# Redesigning a nanobody against a gammaproteobacterial thioesterase domain

The target was a thioesterase domain-containing protein from Gammaproteobacteria, possibly represented here by just one domain. The site was a surface of beta strands, mixing charged, aromatic and aliphatic side chains, together with the adjoining loops.

Target sequence: MALDLEELHRFVNTVLKANDGDHFTTLGIRSEYVELHRVGMSMPYSDALIGDPDTGVIHGGAITALLDSCCGFAAATALDDLAMVPTIDLRIDYMRAATPSLTVYADAEVYRVSESVIFTRAIAHHGDAGQAIAAAVGNFFRMELALFTDMRREFRAAQKLKQSGQKSRGSDNE

Starting nanobody: QVQLQESGGGLVQAGGSLRLSCAASGSVSSLYAPGWYRQAPGKQREFVAISGGGNSDYAGSVKGRFTISRDNAKNTVYLQMNSLEPEDTAVYYCNVYKFFRSYWGQGTQVTVSA

Predicted complex (target, then binder):
């Protein structure tokens, strides 16, 4: 694998933030770690996530979005370059409600890579595997779409501009 | 693979303070969502605190009295326990979650006398 996992981590975090005002920004999903075939993410509790105002229980759609993102990000580590891969399917067993006020963590791993499909599994939890909130199996196309190629180009162009500005400012002003 | 060693437990009077430490070794590239749990005699293990991604979450019963912190360079997580009450008496366990597994330490006894 020639993929730069640190670059991938920055790319995914950039994509998560670039959707300001979208459900990703509202959800507050963050990447915690990126390793080959394994990704951890978190979703801190906020009022925006509440599905049941009487109990404070998080909307089930937020858990779905977290697991889909985590699985897709894990699948992306199986590619040769930066890309986001389209979901073929995602199956979720919702086992219990997330505890209000607690951060939801998700861990995903790739368990099989075929010619055209990347197979993943994930769980959502509060830090104890015996108390999982939900479990997911997600399958992804092992091919990038043209849309994601453009996103990679824009990301790398923006990174070069930040590096040029940082070098110019740092070397002259110190 | 992952080994966790707690320390810092002991006997303390109500109102006192203790600081627990948990050192992680083995196949740990970084601490992911390290936490503290406790088990009093005859009770199930219960959540105390967890630290992840710049957030810290606490059980309601310890919020404001306990503080979790970590030193990623040393692969160590801490629990500062202030204003201890007899109900805090328990064996305290460090936990690290990684790759669909929870790793637990052997525990350290905290006893709070009235």
């Amino acid at each position: 694998m020639a993929l730069d996992l640190e670059e991938l981590h920055r790319f995914v975090n950039t994509v998560l933030k670039a959707n300001d005002g979208d459900h990703f920004t509202t959800l507050g999903i963050r990447s915690e770690y990126v390793e080959l075939h394994r990704v951890g993410m978190s979703m801190p509790y906020s009022d925006a996530l509440i599905g049941d105002p009487d109990t404070g229980v998080i909307h089930g759609g937020a858990i779905t979005a977290l697991l889909d993102s985590c699985c897709g990000f894990a699948a992306a580590t199986a590619l040769d370059d930066l890309a986001m891969v389209p979901t073929i399917d995602l199956r979720i067993d919702y086992m219990r409600a997330a505890t209000p006020s607690l951060t939801v963590y998700a861990d995903a791993e790739v368990y099989r890579v075929s010619e055209s499909v990347i197979f993943t599994r994930a769980i959502a939890h509060h830090g104890d595997a015996g108390q999982a909130i939900a479990a997911a199996v997600g399958n992804f196309f092992r091919m990038e779409l043209a849309l994601f190629t453009d996103m990679r180009r824009e990301f790398r162009a923006a990174q070069k501009l930040k590096q040029s500005g940082q070098k110019s400012r740092g070397s002259d002003n110190e | 693979q992952v080994q966790l060693q707690e320390s810092g437990g002991g006997l303390v009077q109500a109102g006192g303070s203790l600081r627990l430490s948990c050192a992680a070794s083995g196949s740990v590239s970084s601490l992911y969502a390290p936490g503290w749990y406790r088990q009093a005699p005859g009770k199930q293990r219960e959540f105390v605190a967890i630290s992840g991604g710049g957030n810290s979450d606490y059980a309601g019963s310890v919020k404001g009295r306990f503080t979790i912190s970590r030193d990623n360079a040393k692969n160590t997580v801490y629990l500062q326990m202030n204003s201890l009450e007899p109900e805090d008496t328990a064996v305290y366990y460090c936990n690290v979650y990684k790759f669909f597994r929870s790793y637990w330490g052997q525990g350290t006894q905290v006893t709070v006398s009235a």

The structures and binding outcomes described here were all computed, and none was measured. Residues are numbered sequentially along each chain, with no antibody numbering scheme.

In the starting model, binder Y32, A33 and I50 gathered around target Y105, while binder F47 and D57 met target L102. From CDR3, F100 lay across target strand segments D107 to E109 and R121 to I123, and binder Y97 and S102 reached the target loop around A129. Each step modified the incumbent, the best design up to that point.

## Step 1: D57N + F99I

This pair was predicted to bind worse than the starting design. Binder D57 had rested against target L102 and hydrogen-bonded to both the backbone and side chain of target T103, while binder F99 had leaned on target R38. The variant could not be placed reliably, so the loss of the carboxylate, the aromatic ring or both may have been responsible.

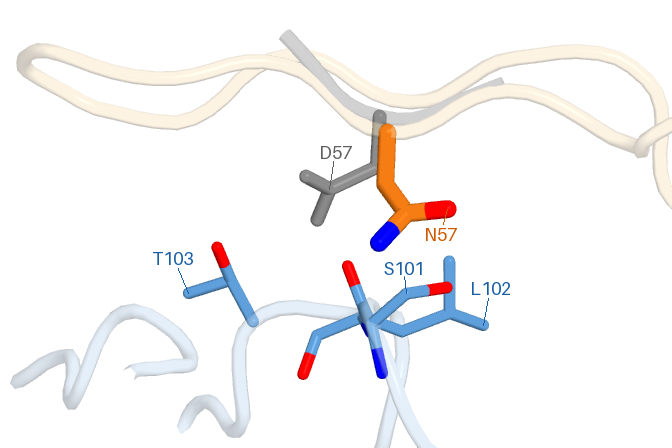
D57N laid onto the earlier pose beside target S101, L102 and T103, with the old side chain gray, the new one orange and target residues blue. Here and below, any dashes link polar atoms that lie close in one sampled model; the description keeps to bonds found in a majority of the models.

## Step 2: F100I + S102Y

Predicted binding was worse with these two CDR3 changes. Binder F100 had covered a broad patch including target D107, E109 and I123, and binder S102 had hydrogen-bonded to the backbone of target A129. Isoleucine offers less surface and tyrosine needs more room, but no dependable pose emerged to show which mattered.

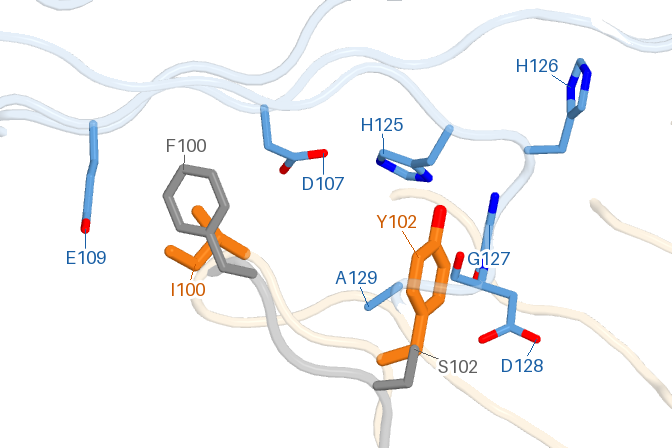
F100I + S102Y laid onto the earlier pose, near target D107, E109 and H125 through A129.

## Step 3: N95Q

N95Q was predicted to bind better and became the incumbent. The asparagine, at the base of CDR3, had only grazed target G127. Glutamine, one methylene longer, hydrogen-bonded to that residue's backbone, and binder S102 gained a bond there too. The extra reach probably let the same amide chemistry engage the loop.

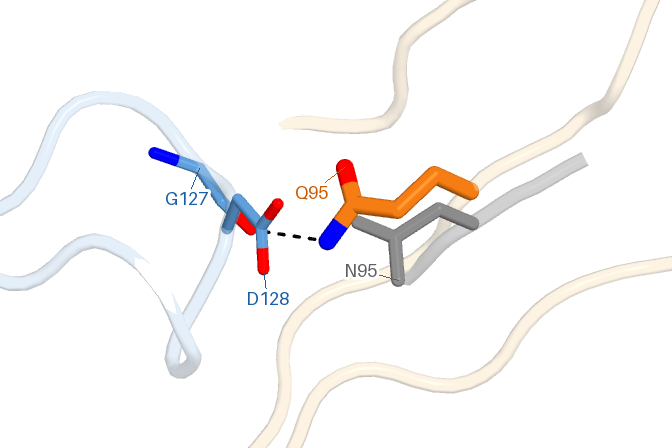
N95Q beside target G127 and D128.

## Step 4: Y32M + G53R

The computed binding of this variant was far worse, and its pose was uncertain. In CDR1, Y32 had contacted target E32, Y33, Y105 and D107, hydrogen-bonding to the last. In CDR2, the backbone of G53 had bonded to target E32. Removing the ring and hydroxyl could have been costly, as could putting a long side chain where the backbone approached so closely.

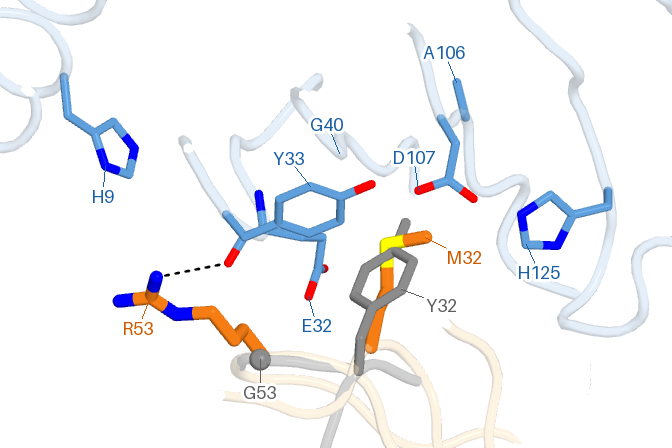
Y32M + G53R with target residues including E32, Y33, D107 and H125.

## Step 5: S102L

On its own, S102L was predicted to bind far worse. The binder serine had hydrogen-bonded to the backbones of target G127 and A129. Leucine has no hydroxyl and projects farther, so it may have fitted poorly against this loop, although there was no trustworthy pose to confirm that.

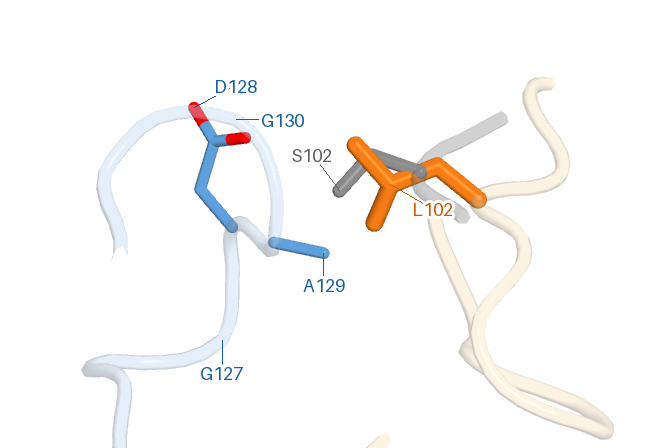
S102L beside target G127 through G130.

## Step 6: Y97K

Y97K left predicted binding about the same and was not kept. The CDR3 tyrosine had lain against target D107, I123, H125 and A129, whereas lysine touched target H125 and hydrogen-bonded to the backbone of target G127. Binder S102 traded its bond to target G127 for one to D128, and binder G52 lost a backbone bond to target Y105. Gains and losses apparently cancelled, suggesting that the ring was replaceable.

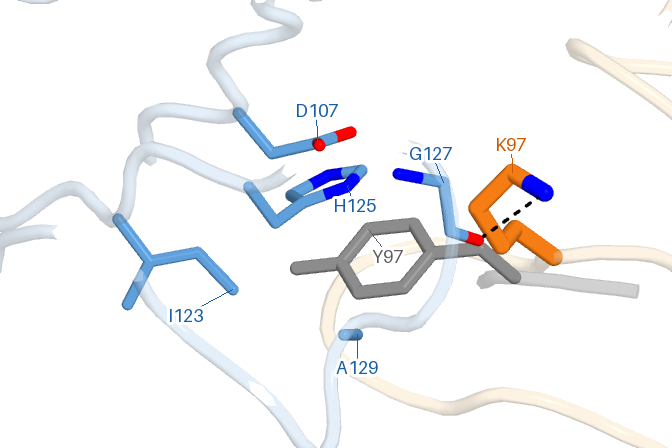
Y97K among target D107, I123, H125, G127 and A129.

## Step 7: N55Y + S102L

Together these changes gave far worse predicted binding and no reliable pose. In the incumbent, binder N55 had merely brushed target R30 and P44, while binder S102 held the backbone of target G127 and A129. Since S102L alone had caused a large drop, this result said little about the tyrosine.

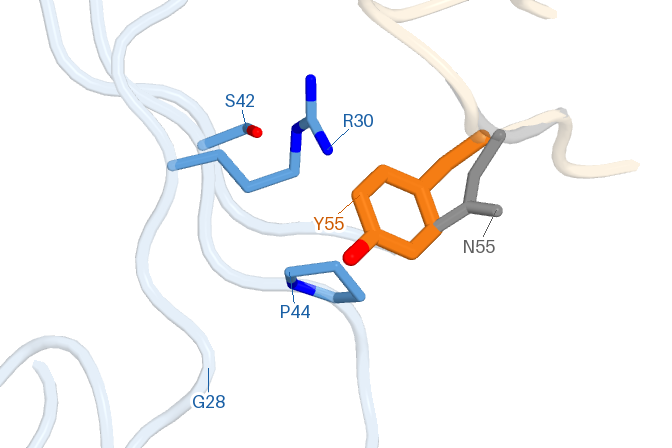
N55Y near target G28, R30, S42 and P44.

## Step 8: F99Y

The F99Y variant was predicted to bind better, and the change joined N95Q in the incumbent. The CDR3 ring still lay against target R38, and the tyrosine now also hydrogen-bonded to target E35. The likely benefit was that a hydroxyl reached a nearby carboxylate without sacrificing the existing packing.

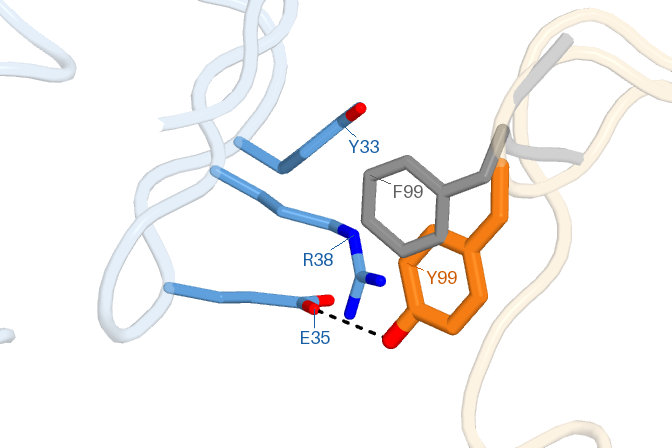
F99Y with target Y33, E35 and R38.

## Step 9: I50L + S102G

Modelled binding became far worse with this pair. In CDR2, I50 had sat against target Y105, and leucine branches at a different carbon, which could alter that fit. Glycine removed the side chain of binder S102, the partner of target G127 and A129, and may have loosened CDR3. The pose was unresolved, and the two effects could not be separated.

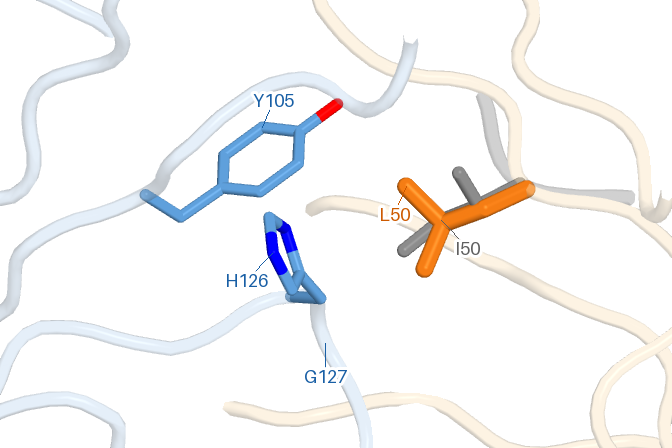
I50L near target Y105, H126 and G127.

## Step 10: S30G + N55Y

This combination was predicted to bind worse. Binder position 30, in CDR1, made no consistent target contact as serine or glycine. Binder N55 hydrogen-bonded to target T103 in this incumbent, and tyrosine exchanged that bond for packing against target R30 and P44. The bulkier ring may have suited the spot poorly, or glycine may have made CDR1 too flexible.

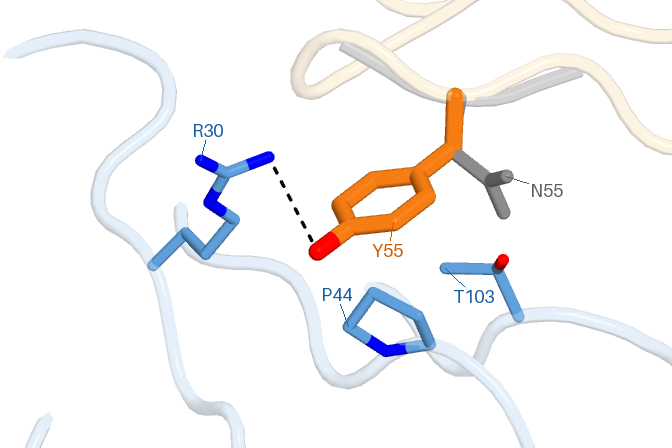
N55Y with target R30, P44 and T103.

## Step 11: Y99K + F100L

Replacing both rings made predicted binding far worse and left the pose in doubt. Binder Y99 had engaged target E35 and R38, and binder F100 had covered the strands around target A108 and I123. Lysine might pair with the glutamate, but it would also bring positive charge near the arginine, while leucine offers less surface than phenylalanine. This step isolated neither change.

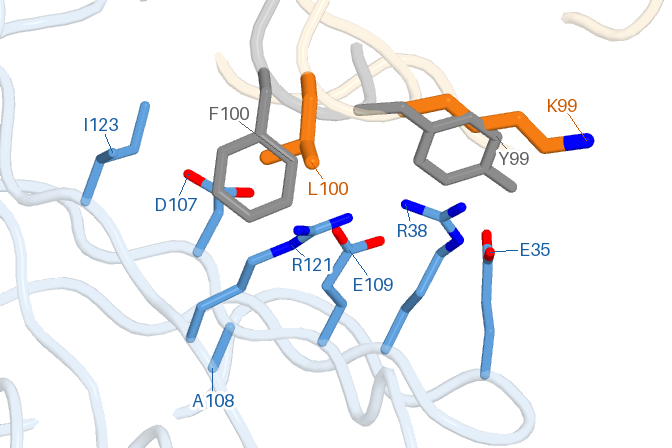
Y99K + F100L with target residues including E35, R38, E109 and I123.

## Step 12: A33P + N55H

This pair was predicted to bind better, and both changes were carried forward. In CDR1, proline kept alanine's contact with target Y105 and added target H125. Binder H55 only skimmed target P44 and T103, without the asparagine's hydrogen bond.

Elsewhere, binder Y97 and S102 gained contacts with target D128, while binder Y32 lost target D107 and binder Y97 lost target I123. Added packing and a stiffer CDR1 were plausible reasons for the gain, but proline was never tested alone.

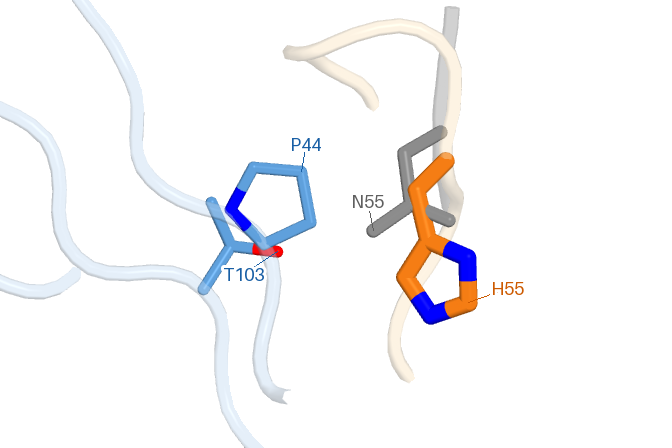
N55H beside target P44 and T103.

## Step 13: Y97N + S102P

Predicted binding was better with these changes, and the variant became the incumbent. Binder Y97 had spread over target D107, H125 and G127 through A129. The smaller asparagine hydrogen-bonded to the backbones of target G127 and A129. Binder P102 gave up serine's bonds to target D128 and A129 and nestled against A129 and G130.

In CDR1, S30 gained a hydrogen bond to target E35, Y32 gained one to target E32, and P33 reached target G127. Binder Y32 and Q95 lost bonds to the backbones of target M41 and G127, respectively, and binder K98 lost its salt bridge to target E35. One interpretation was that asparagine took over serine's job of bonding to the loop, making a compact, rigid proline acceptable. The earlier replacements of that serine had lacked such a partner.

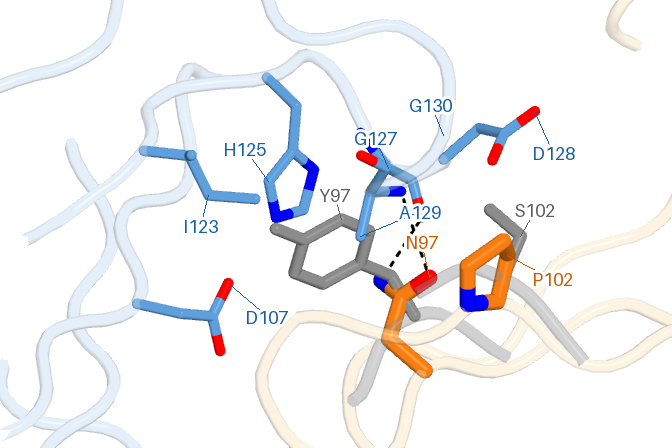
Y97N + S102P with target D107, I123, H125 and G127 through G130.

## Step 14: D57R

This charge reversal was predicted to bind far worse. Arginine still touched target L102 but lost the aspartate's hydrogen bonds to target T103. Packing also disappeared between binder F47 and target L102, binder Q95 and target D128, and binder Y99 and target Y33, although the glutamine regained its bond to target G127. A short hydrogen-bond acceptor apparently suited this spot much better than a long, positively charged donor.

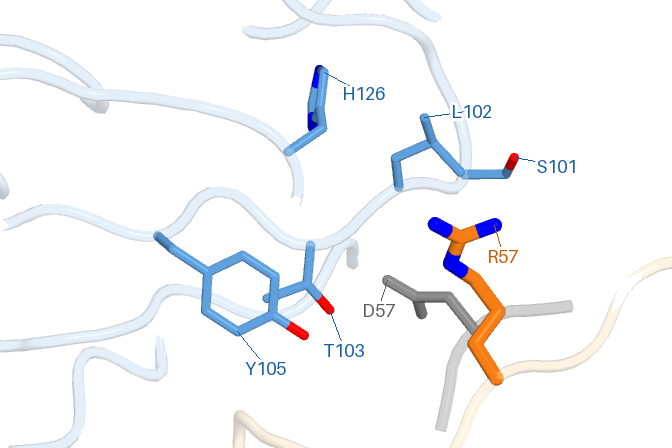
D57R near target S101 through T103, Y105 and H126.

## Step 15: S29N

S29N made no appreciable difference to predicted binding, so the incumbent stood. The CDR1 serine had only a glancing contact with target E35, and asparagine had no steady partner, as might be expected at the rim of an interface.

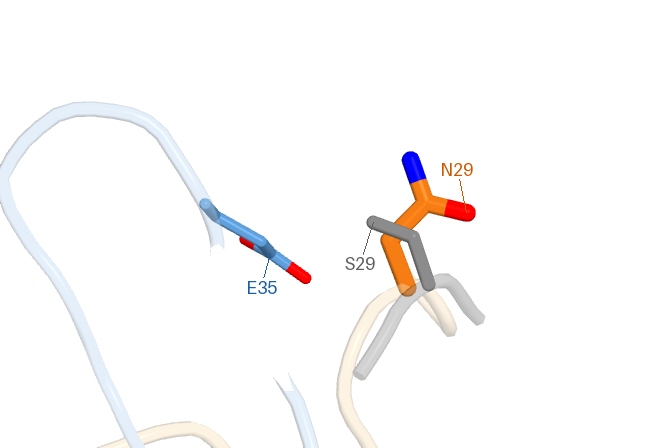
S29N near target E35.

## Step 16: F100L

With F100L alone, predicted binding was essentially unchanged, and phenylalanine was retained. Leucine preserved the contacts with target D107, A108, E109 and I123 while losing R121 and A122. Covering that smaller patch seemed sufficient. This pointed toward Y99K as the larger problem in step 11, although the surrounding design had since changed.

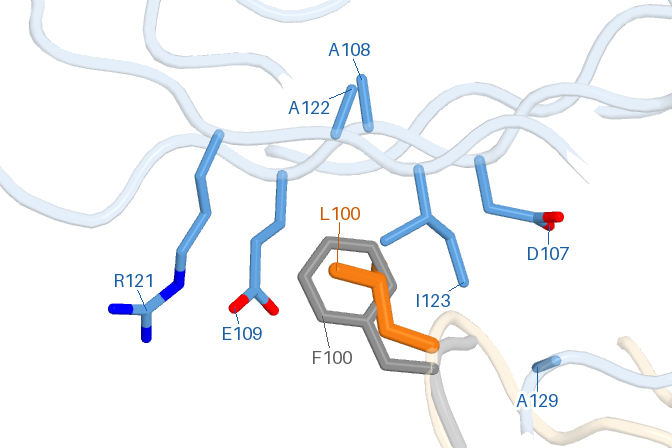
F100L with target D107 through E109, R121 through I123 and A129.

## The final design: A33P + N55H + N95Q + Y97N + F99Y + S102P

The best design was the one from step 13. It was predicted to bind far better than the starting nanobody, and its interface was modelled with confidence.

Final sequence: QVQLQESGGGLVQAGGSLRLSCAASGSVSSLYPPGWYRQAPGKQREFVAISGGGHSDYAGSVKGRFTISRDNAKNTVYLQMNSLEPEDTAVYYCQVNKYFRPYWGQGTQVTVSA

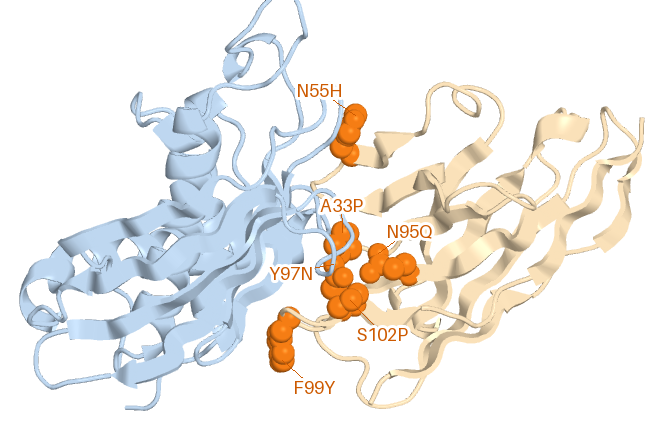
The whole final complex, with the target pale blue, the binder pale orange and side chains that differ from the start as orange spheres.

## What this target wants from a binder

On the strands, the predictions favored nonpolar packing supplemented by hydrogen bonds to acidic residues. Binder Y32, P33 and I50 surrounded target Y105, while binder Y32 and the backbone of binder G53 bonded to target E32. Tyrosine at binder position 99 served both target R38 and E35, and position 100 accepted either phenylalanine or leucine.

At the loops, they favored polar groups able to reach the target backbone: binder D57 at target T103, and binder N97, paired with P102, at target G127 through G130. Glutamine was preferred to asparagine at binder position 95, although its final contact was packing against target D128.

The clearest changes to avoid were arginine at binder position 57 and leucine at 102, the latter tested only alongside binder Y97. The predictions also disfavored variants that removed the ring at binder position 32 or 99, enlarged G53 or altered I50, but that evidence came only from paired changes.